The target is the tail terminator from Actinomycetes, possibly only one domain of it.

Target sequence: MTLLEEFARLLQEFGLGSYQPAGGGTIVLAVPPATPDAVLVLTRAAGLDADSTLPYDTPTVQVRVRGAVKDAVGAEGTAQAVYDALHGLGSRALPGGTWLVLGLATGGGPVYAGRDSADRDQWDVSFRMELHRPVGNRR

Starting minibinder sequence: MELKFIIQKSKELKVYKGGELVVHSFVYAKDDKGNVLIINIKKYEDSESARVHLIDKDNKPLDIEVDLEIEEDIIEAKVKILN

Modelled complex:
Amino acid sequence: MTLLEEFARLLQEFGLGSYQPAGGGTIVLAVPPATPDAVLVLTRAAGLDADSTLPYDTPTVQVRVRGAVKDAVGAEGTAQAVYDALHGLGSRALPGGTWLVLGLATGGGPVYAGRDSADRDQWDVSFRMELHRPVGNRR
Amino acid sequence: MELKFIIQKSKELKVYKGGELVVHSFVYAKDDKGNVLIINIKKYEDSESARVHLIDKDNKPLDIEVDLEIEEDIIEAKVKILN
Repeated sequence: MTLLEEFARLLQEFGLGSYQPAGGGTIVLAVPPATPDAVLVLTRAAGLDADSTLPYDTPTVQVRVRGAVKDAVGAEGTAQAVYDALHGLGSRALPGGTWLVLGLATGGGPVYAGRDSADRDQWDVSFRMELHRPVGNRR
Repeated sequence: MELKFIIQKSKELKVYKGGELVVHSFVYAKDDKGNVLIINIKKYEDSESARVHLIDKDNKPLDIEVDLEIEEDIIEAKVKILN
């Protein structure tokens, strides 16, 4: 299970959408689908370099919230809900066995990311995730 | 039992919530046996709350009662494992 899959399943557990590994859910990894209109798109971005002996990683996880057509209030509301669910979340196991030590939103929370050509508003919520993952050479 | 942890990572953030300053912090510490101690603290004006987890070398959380003494980067922990 990848890290983004762990967060997709976590967001589903919080009632913020559905993740389906075969596709067709409202929580998707990396690539925004043509449909459905309202989705959460998870990406992983650069974090901090990790020590070679400490099983502690600090990646950035970004959630792009895309709203329904011409539903600006709904898009912002969902972005706020994602922020509220993950900001300050910590000291728990993730669905794949990674430990979330602490998740903190960056950039002050949800950031408007524009309206696409189908009139769907987009918001980004980015998190610095503090993770304990004792695998491989750092176990 | 008694365990000695060395703090490896810690962070303190000042966050305003409803006009109140909240200090949110965490400690990630490791002992010489592969155990990890994770402490998350939220400190409000009139109160504080803490969550403590002890994770063993096999990445398994232990159900515990713990008494912690912290000085600089050293945590002395008196741990009782619950079954």

All structures and binding effects described here were computed, and only experiments could confirm them.

## Round 1: Y28A

Y28A, in the binder's second strand, gave a large predicted loss. Tyr28 had rested against the target's loop residues Leu54 and Tyr56, and had both touched and hydrogen-bonded to His132 on a target strand. The alanine variant could not be placed reliably on the target, probably because a methyl group can neither span those residues nor make the hydrogen bond. The starting design remained the running best.

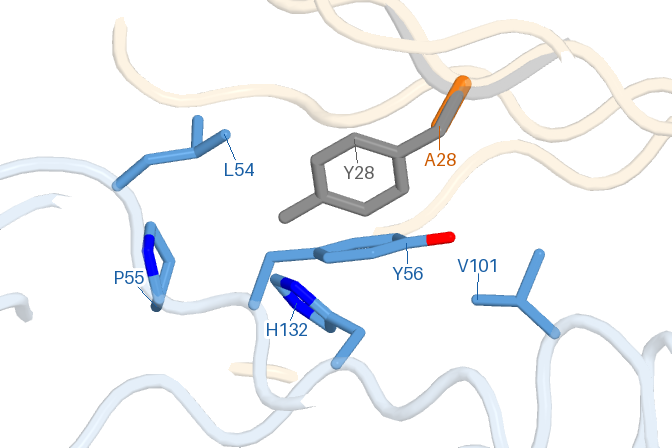
Y28A laid onto the earlier design's pose, with the old side chain in gray, the new one in orange and the target's Leu54, Pro55, Tyr56, Val101 and His132 in blue. Only one of the repeated predictions is pictured each time, with dashes for its possible hydrogen bonds; the text counts only contacts that most of the models share.

## Round 2: K17R

With K17R, in the first strand, predicted binding was stronger, and the variant became the running best. Neither lysine nor arginine kept a steady contact with the target. Elsewhere, the binder's Lys11 gained a salt bridge to the target's Glu130. That charge pairing may have helped, but the contacts do not show how the substitution brought it about.

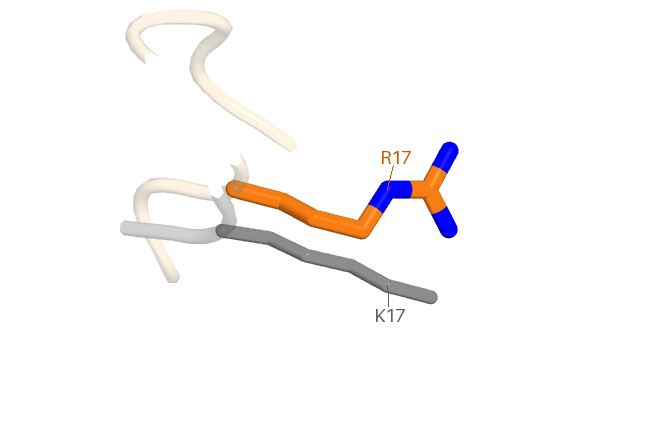
K17R, with no target residue close enough to be drawn.

## Round 3: Y28K

The Y28K variant was predicted to bind far more weakly and was dropped. Tyrosine's contacts with the target's Leu54, Tyr56 and His132 gave way to an uncertain binding position. Lysine is long and can donate hydrogen bonds, but a flexible, charged chain is probably a poor substitute for a flat ring here.

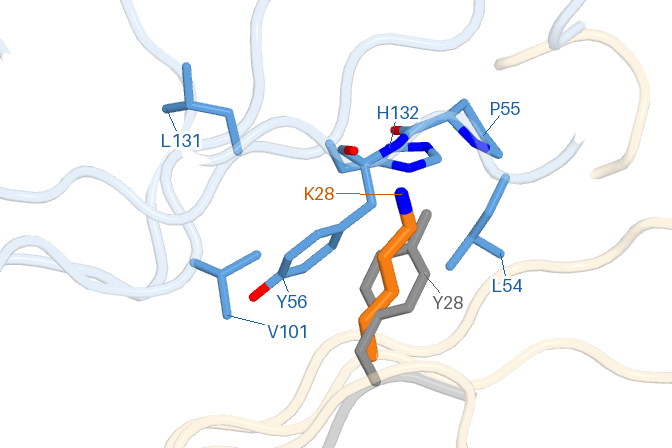
Y28K laid onto the earlier design's pose, beside the target's Leu54, Pro55, Tyr56, Val101, Leu131 and His132.

## Round 4: I38E

I38E, in the third strand, left predicted binding about the same and was not kept. Ile38 had lain against the target's Trp99 and Val101. Glutamate kept Val101, lost Trp99, and reached the target's Ser91 with a hydrogen bond, while the binder's His53 lost its own bond and contact with that serine. Ser91 in effect changed partners, and the gains and losses may have cancelled.

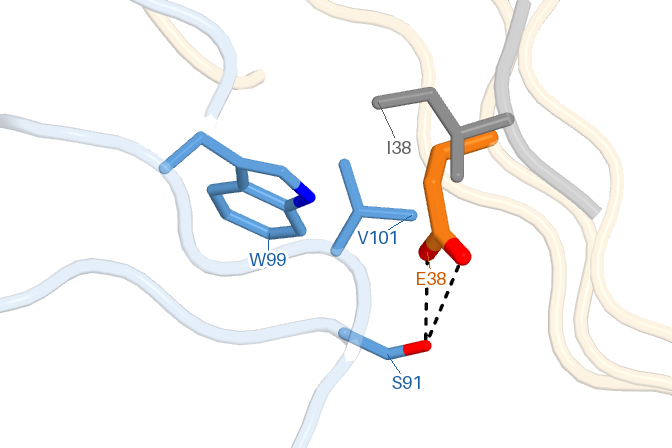
I38E with the target's Ser91, Trp99 and Val101.

## Round 5: V36S

Predicted binding was much weaker with V36S, also in the third strand, so valine stayed. Val36 had sat against the target's His132, and the serine variant found no dependable binding position. Serine offers less nonpolar surface to the histidine ring and favors strands less than valine does; either could have mattered.

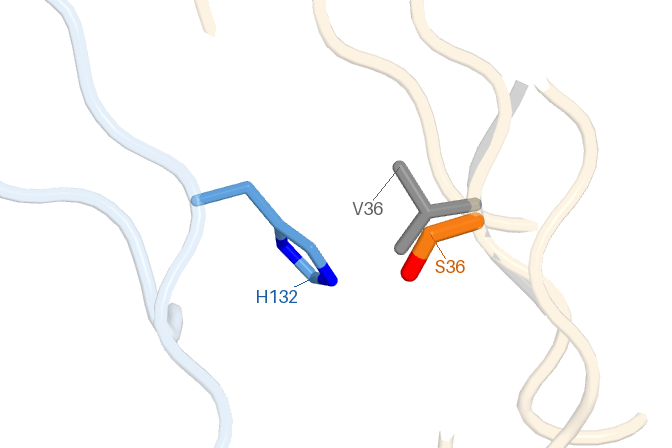
V36S laid onto the earlier design's pose, next to the target's His132.

## Round 6: Y28N

Y28N produced a large predicted loss and was set aside. The complex could no longer be modelled with confidence. Asparagine can form hydrogen bonds, but it is probably too short and polar to cover the target's Leu54 and Tyr56 while reaching His132, as tyrosine had.

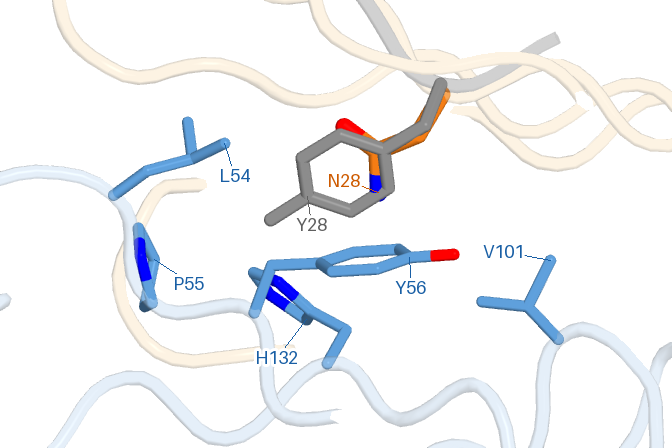
Y28N laid onto the earlier design's pose, near the target's Leu54, Pro55, Tyr56, Val101 and His132.

## Round 7: N59F

N59F, in a binder loop, made no clear difference to predicted binding, and the running best stood. Asn59 had hydrogen-bonded to the backbone of the target's Gly97 and touched Pro134. Phenylalanine retained only the proline contact. Aromatic rings often sit well against proline, which may have offset the missing bond.

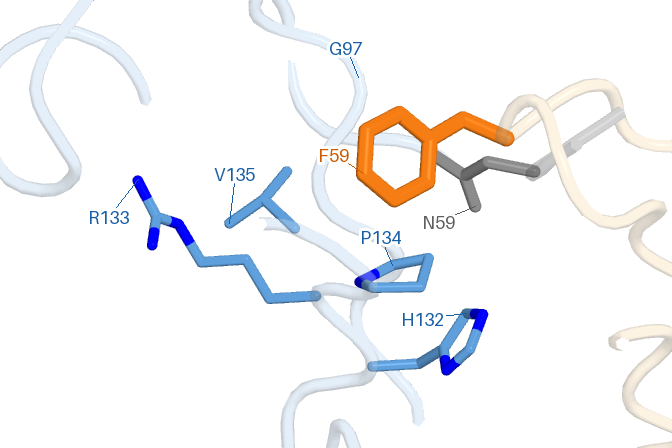
N59F with the target's Gly97, His132, Arg133, Pro134 and Val135.

## Round 8: I55L

The I55L variant, altered in the fourth strand, was predicted to bind far worse and was discarded. Ile55 had contacted the target's Trp99 and His132, whereas leucine left the binder's placement in doubt. The two side chains are alike in size and hydrophobicity, so shape is the likelier cause: isoleucine branches closer to the backbone, which suits a strand and may fit these rings better.

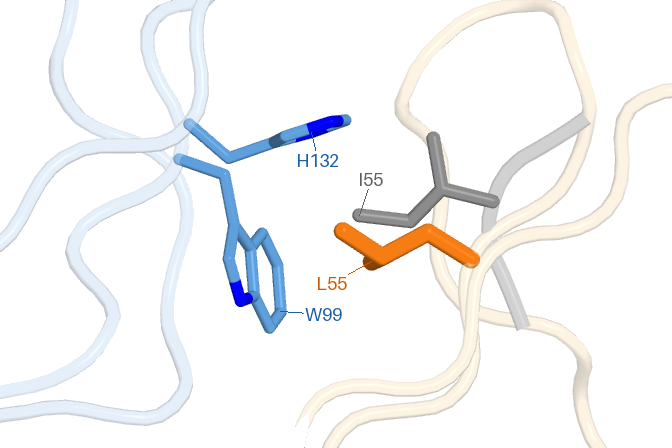
I55L beside the target's Trp99 and His132.

## Round 9: K9Y

K9Y, in the first strand, weakened predicted binding and was not carried forward. Lys9 had lain along the target's Leu54 and Tyr56, but tyrosine touched only Tyr56. The binder's Phe26 also lost the target's Leu102, and Ile38 lost Trp99, while the binder's Lys11 came near the like-charged Arg128 of the target. The rigid ring may have shifted the fit across the interface.

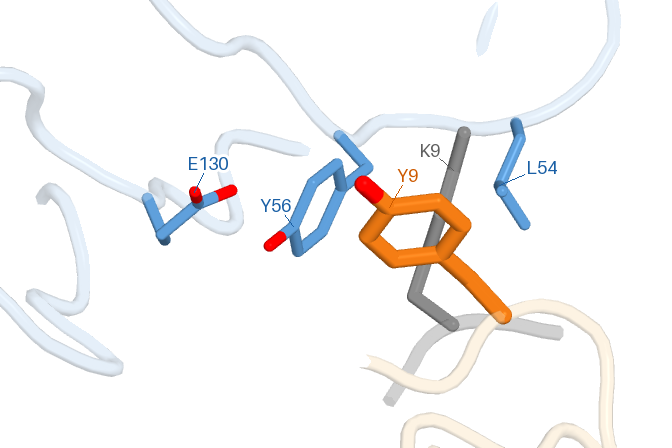
K9Y with the target's Leu54, Tyr56 and Glu130.

## Round 10: N59L

N59L brought a predicted loss, and asparagine was retained. Leucine touched the target's Gly97 and Pro134 but could not make asparagine's hydrogen bond to the Gly97 backbone. Phenylalanine had lost that bond without a clear penalty, so perhaps its ring compensated against proline in a way leucine could not.

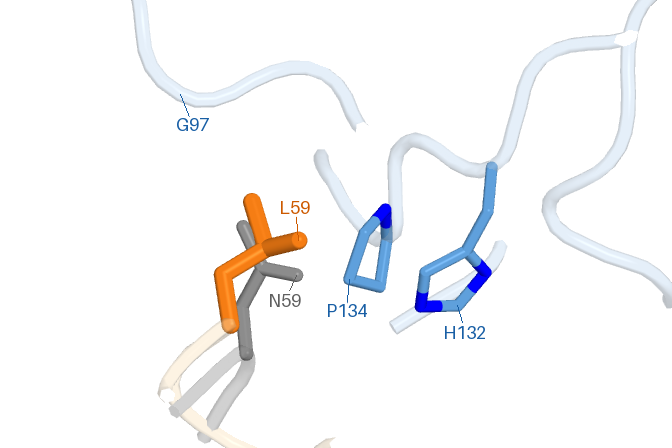
N59L with the target's Gly97, His132 and Pro134.

## Round 11: K30N

K30N, in the second strand, was predicted to bind more tightly and joined K17R in the running best. Lys30 had rested on the target's Leu54, which asparagine only grazed. That lysine contact was apparently dispensable, though the contacts alone do not explain the predicted gain.

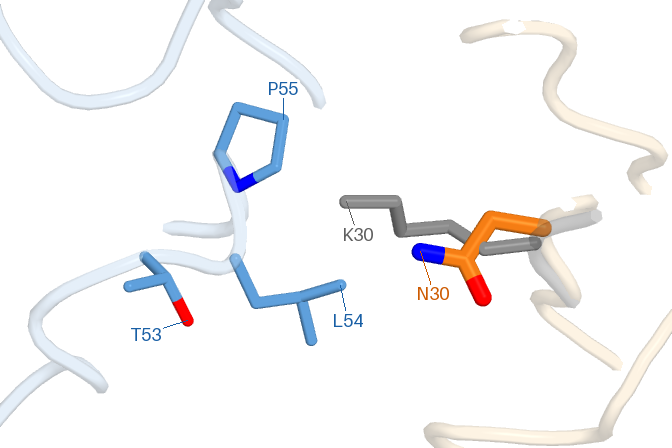
K30N near the target's Thr53, Leu54 and Pro55.

## Round 12: F26V

With F26V, also in the second strand, the binder was predicted to bind worse, so phenylalanine stayed. Phe26 had spanned the target's Tyr56, Val101, Leu102 and Glu130; valine reached only Leu102. The binder's Tyr28 picked up Val101, while its Asn40 lost a hydrogen bond to the target's Ser91. Valine is hydrophobic but seems too small for this broad patch.

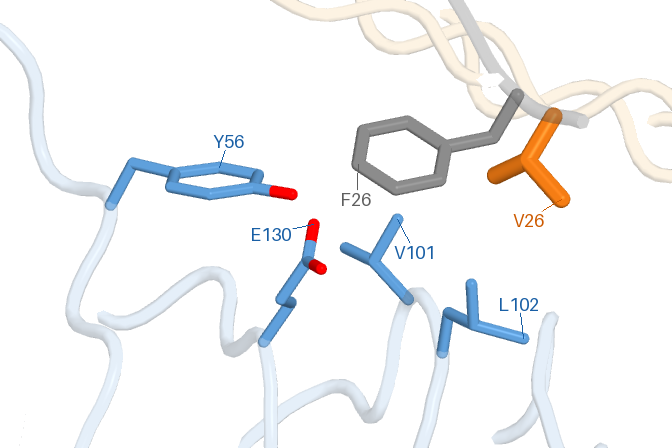
F26V with the target's Tyr56, Val101, Leu102 and Glu130.

## Round 13: Y28Q

Y28Q made predicted binding far weaker and was dropped. No reliable arrangement replaced the one in which tyrosine met the target's Leu54, Tyr56 and His132. Glutamine reaches farther than asparagine but fared similarly, suggesting that length and a polar tip could not stand in for the ring.

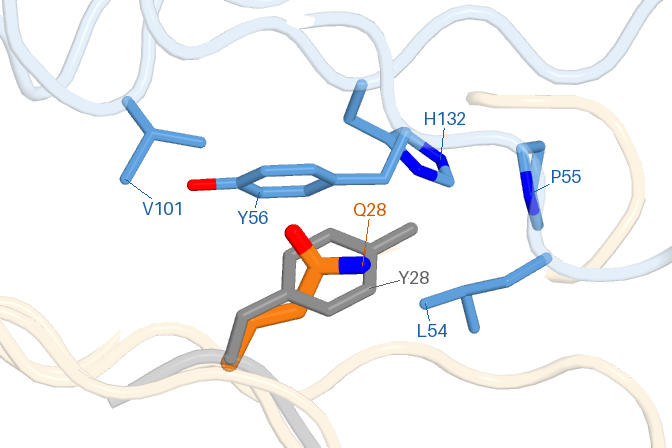
Y28Q laid onto the earlier design's pose, among the target's Leu54, Pro55, Tyr56, Val101 and His132.

## Round 14: L13A

L13A, in the first strand, gave a predicted gain and was added to the running best alongside K17R/K30N. Leucine and alanine both touched the target's Leu104. A methyl group was enough to keep that contact and may have eased crowding, though the unchanged partner leaves the cause open.

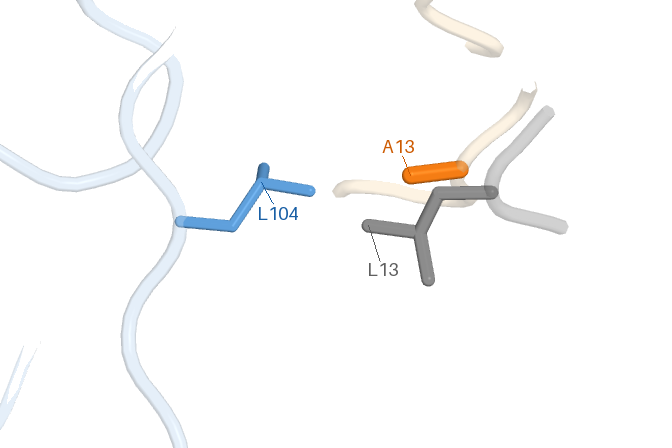
L13A next to the target's Leu104.

## Round 15: K9N

The K9N variant was predicted to bind much more weakly and was not kept. Like tyrosine at this position, asparagine held on to the target's Tyr56 but lost Leu54. Lysine's long, flexible hydrocarbon stem may be what let it lie against both, and a short polar amide offers little of that surface.

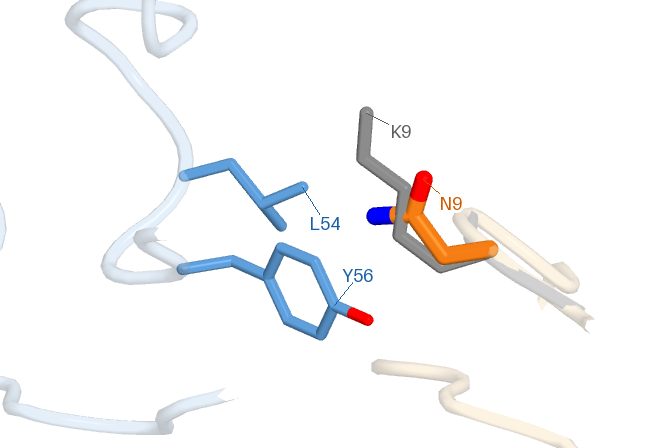
K9N with the target's Leu54 and Tyr56.

## Round 16: Y28E

A large predicted loss followed Y28E, leaving the running best unchanged. In that design, Tyr28 contacted the target's Leu54, Tyr56 and His132 and hydrogen-bonded to both His132 and the Pro55 backbone. The glutamate variant had no trustworthy placement. A charged carboxylate lacks the ring's nonpolar face and cannot donate a hydrogen bond to a backbone carbonyl, which probably made it a poor match.

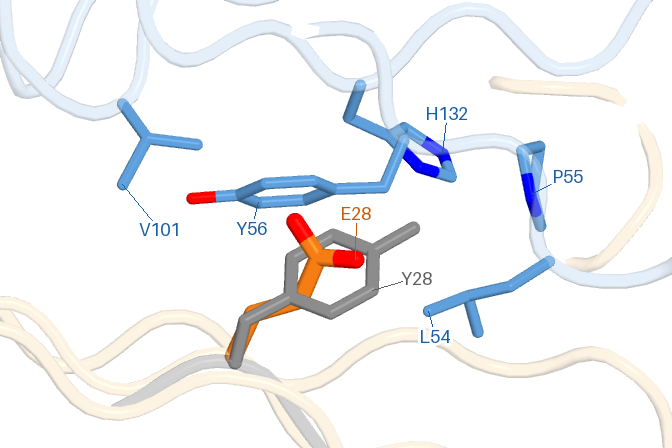
Y28E laid onto the earlier design's pose, beside the target's Leu54, Pro55, Tyr56, Val101 and His132.

## Round 17: N40L

Predicted binding was far weaker with N40L, in the third strand, and the substitution was discarded. Asn40 had touched the target's Ser91 and hydrogen-bonded to the Val101 backbone. Leucine contacted Gly90 and Ser91 but could not supply that bond. The binder's Arg51 gained a Gly90 backbone hydrogen bond and a Ser91 contact, while its Lys11 lost the Glu130 salt bridge and its Ile55 lost His132. These scattered changes suggest that asparagine had helped hold the binder in position.

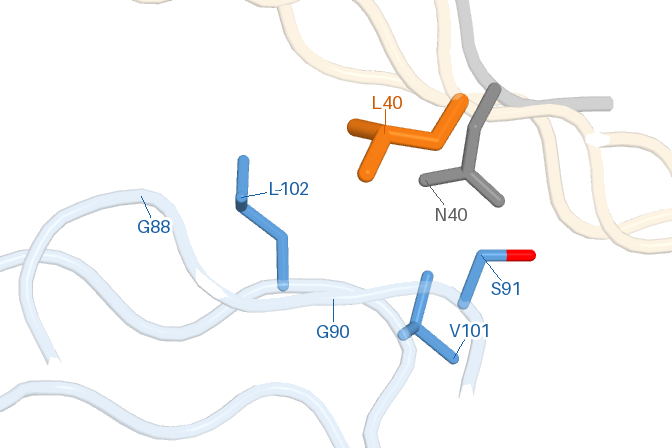
N40L with the target's Gly88, Gly90, Ser91, Val101 and Leu102.

## The overall best design

The best design carried L13A/K17R/K30N. It was predicted to bind far better than the starting design, and its interface was modelled with confidence.

Final sequence: MELKFIIQKSKEAKVYRGGELVVHSFVYANDDKGNVLIINIKKYEDSESARVHLIDKDNKPLDIEVDLEIEEDIIEAKVKILN

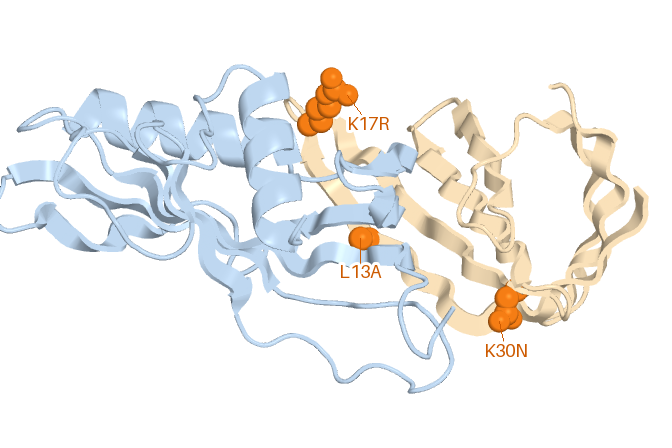
The whole final complex, with the target in pale blue, the binder in pale orange and side chains that differ from the start as orange spheres.

## What this target wants from a binder

The predictions favor a binder sheet that presents aromatic and branched side chains to the target's strands and its loop at Leu54 to Tyr56. At binder position 28 they favor tyrosine, whose ring and hydroxyl link that loop to His132; alanine, lysine, asparagine, glutamine and glutamate all brought large predicted losses. Position 26 appears to need a broad hydrophobic side chain such as phenylalanine over the target's Tyr56, Val101 and Leu102. Branching near the backbone seems to suit the binder's Val36 against His132 and its Ile55 against Trp99 and His132. The binder's Lys9 suits the target's Leu54 and Tyr56, probably through its long stem.

Among polar contacts, the predictions favor the binder's Asn40 bonding to the target's Val101 backbone, and possibly its Lys11 pairing with Glu130. Position 38 tolerated glutamate, and position 59 accepted phenylalanine in place of asparagine, though leucine gave a predicted loss. The predicted gains came from alanine at 13, arginine at 17 and asparagine at 30, none of which gave the changed residue a new target partner.

The predictions argue against removing the rings at binder positions 26 and 28, making 36 small and polar, replacing Lys9 with a ring or short amide, trading the Asn40 hydrogen bond for hydrophobic bulk, or treating leucine as equivalent to Ile55.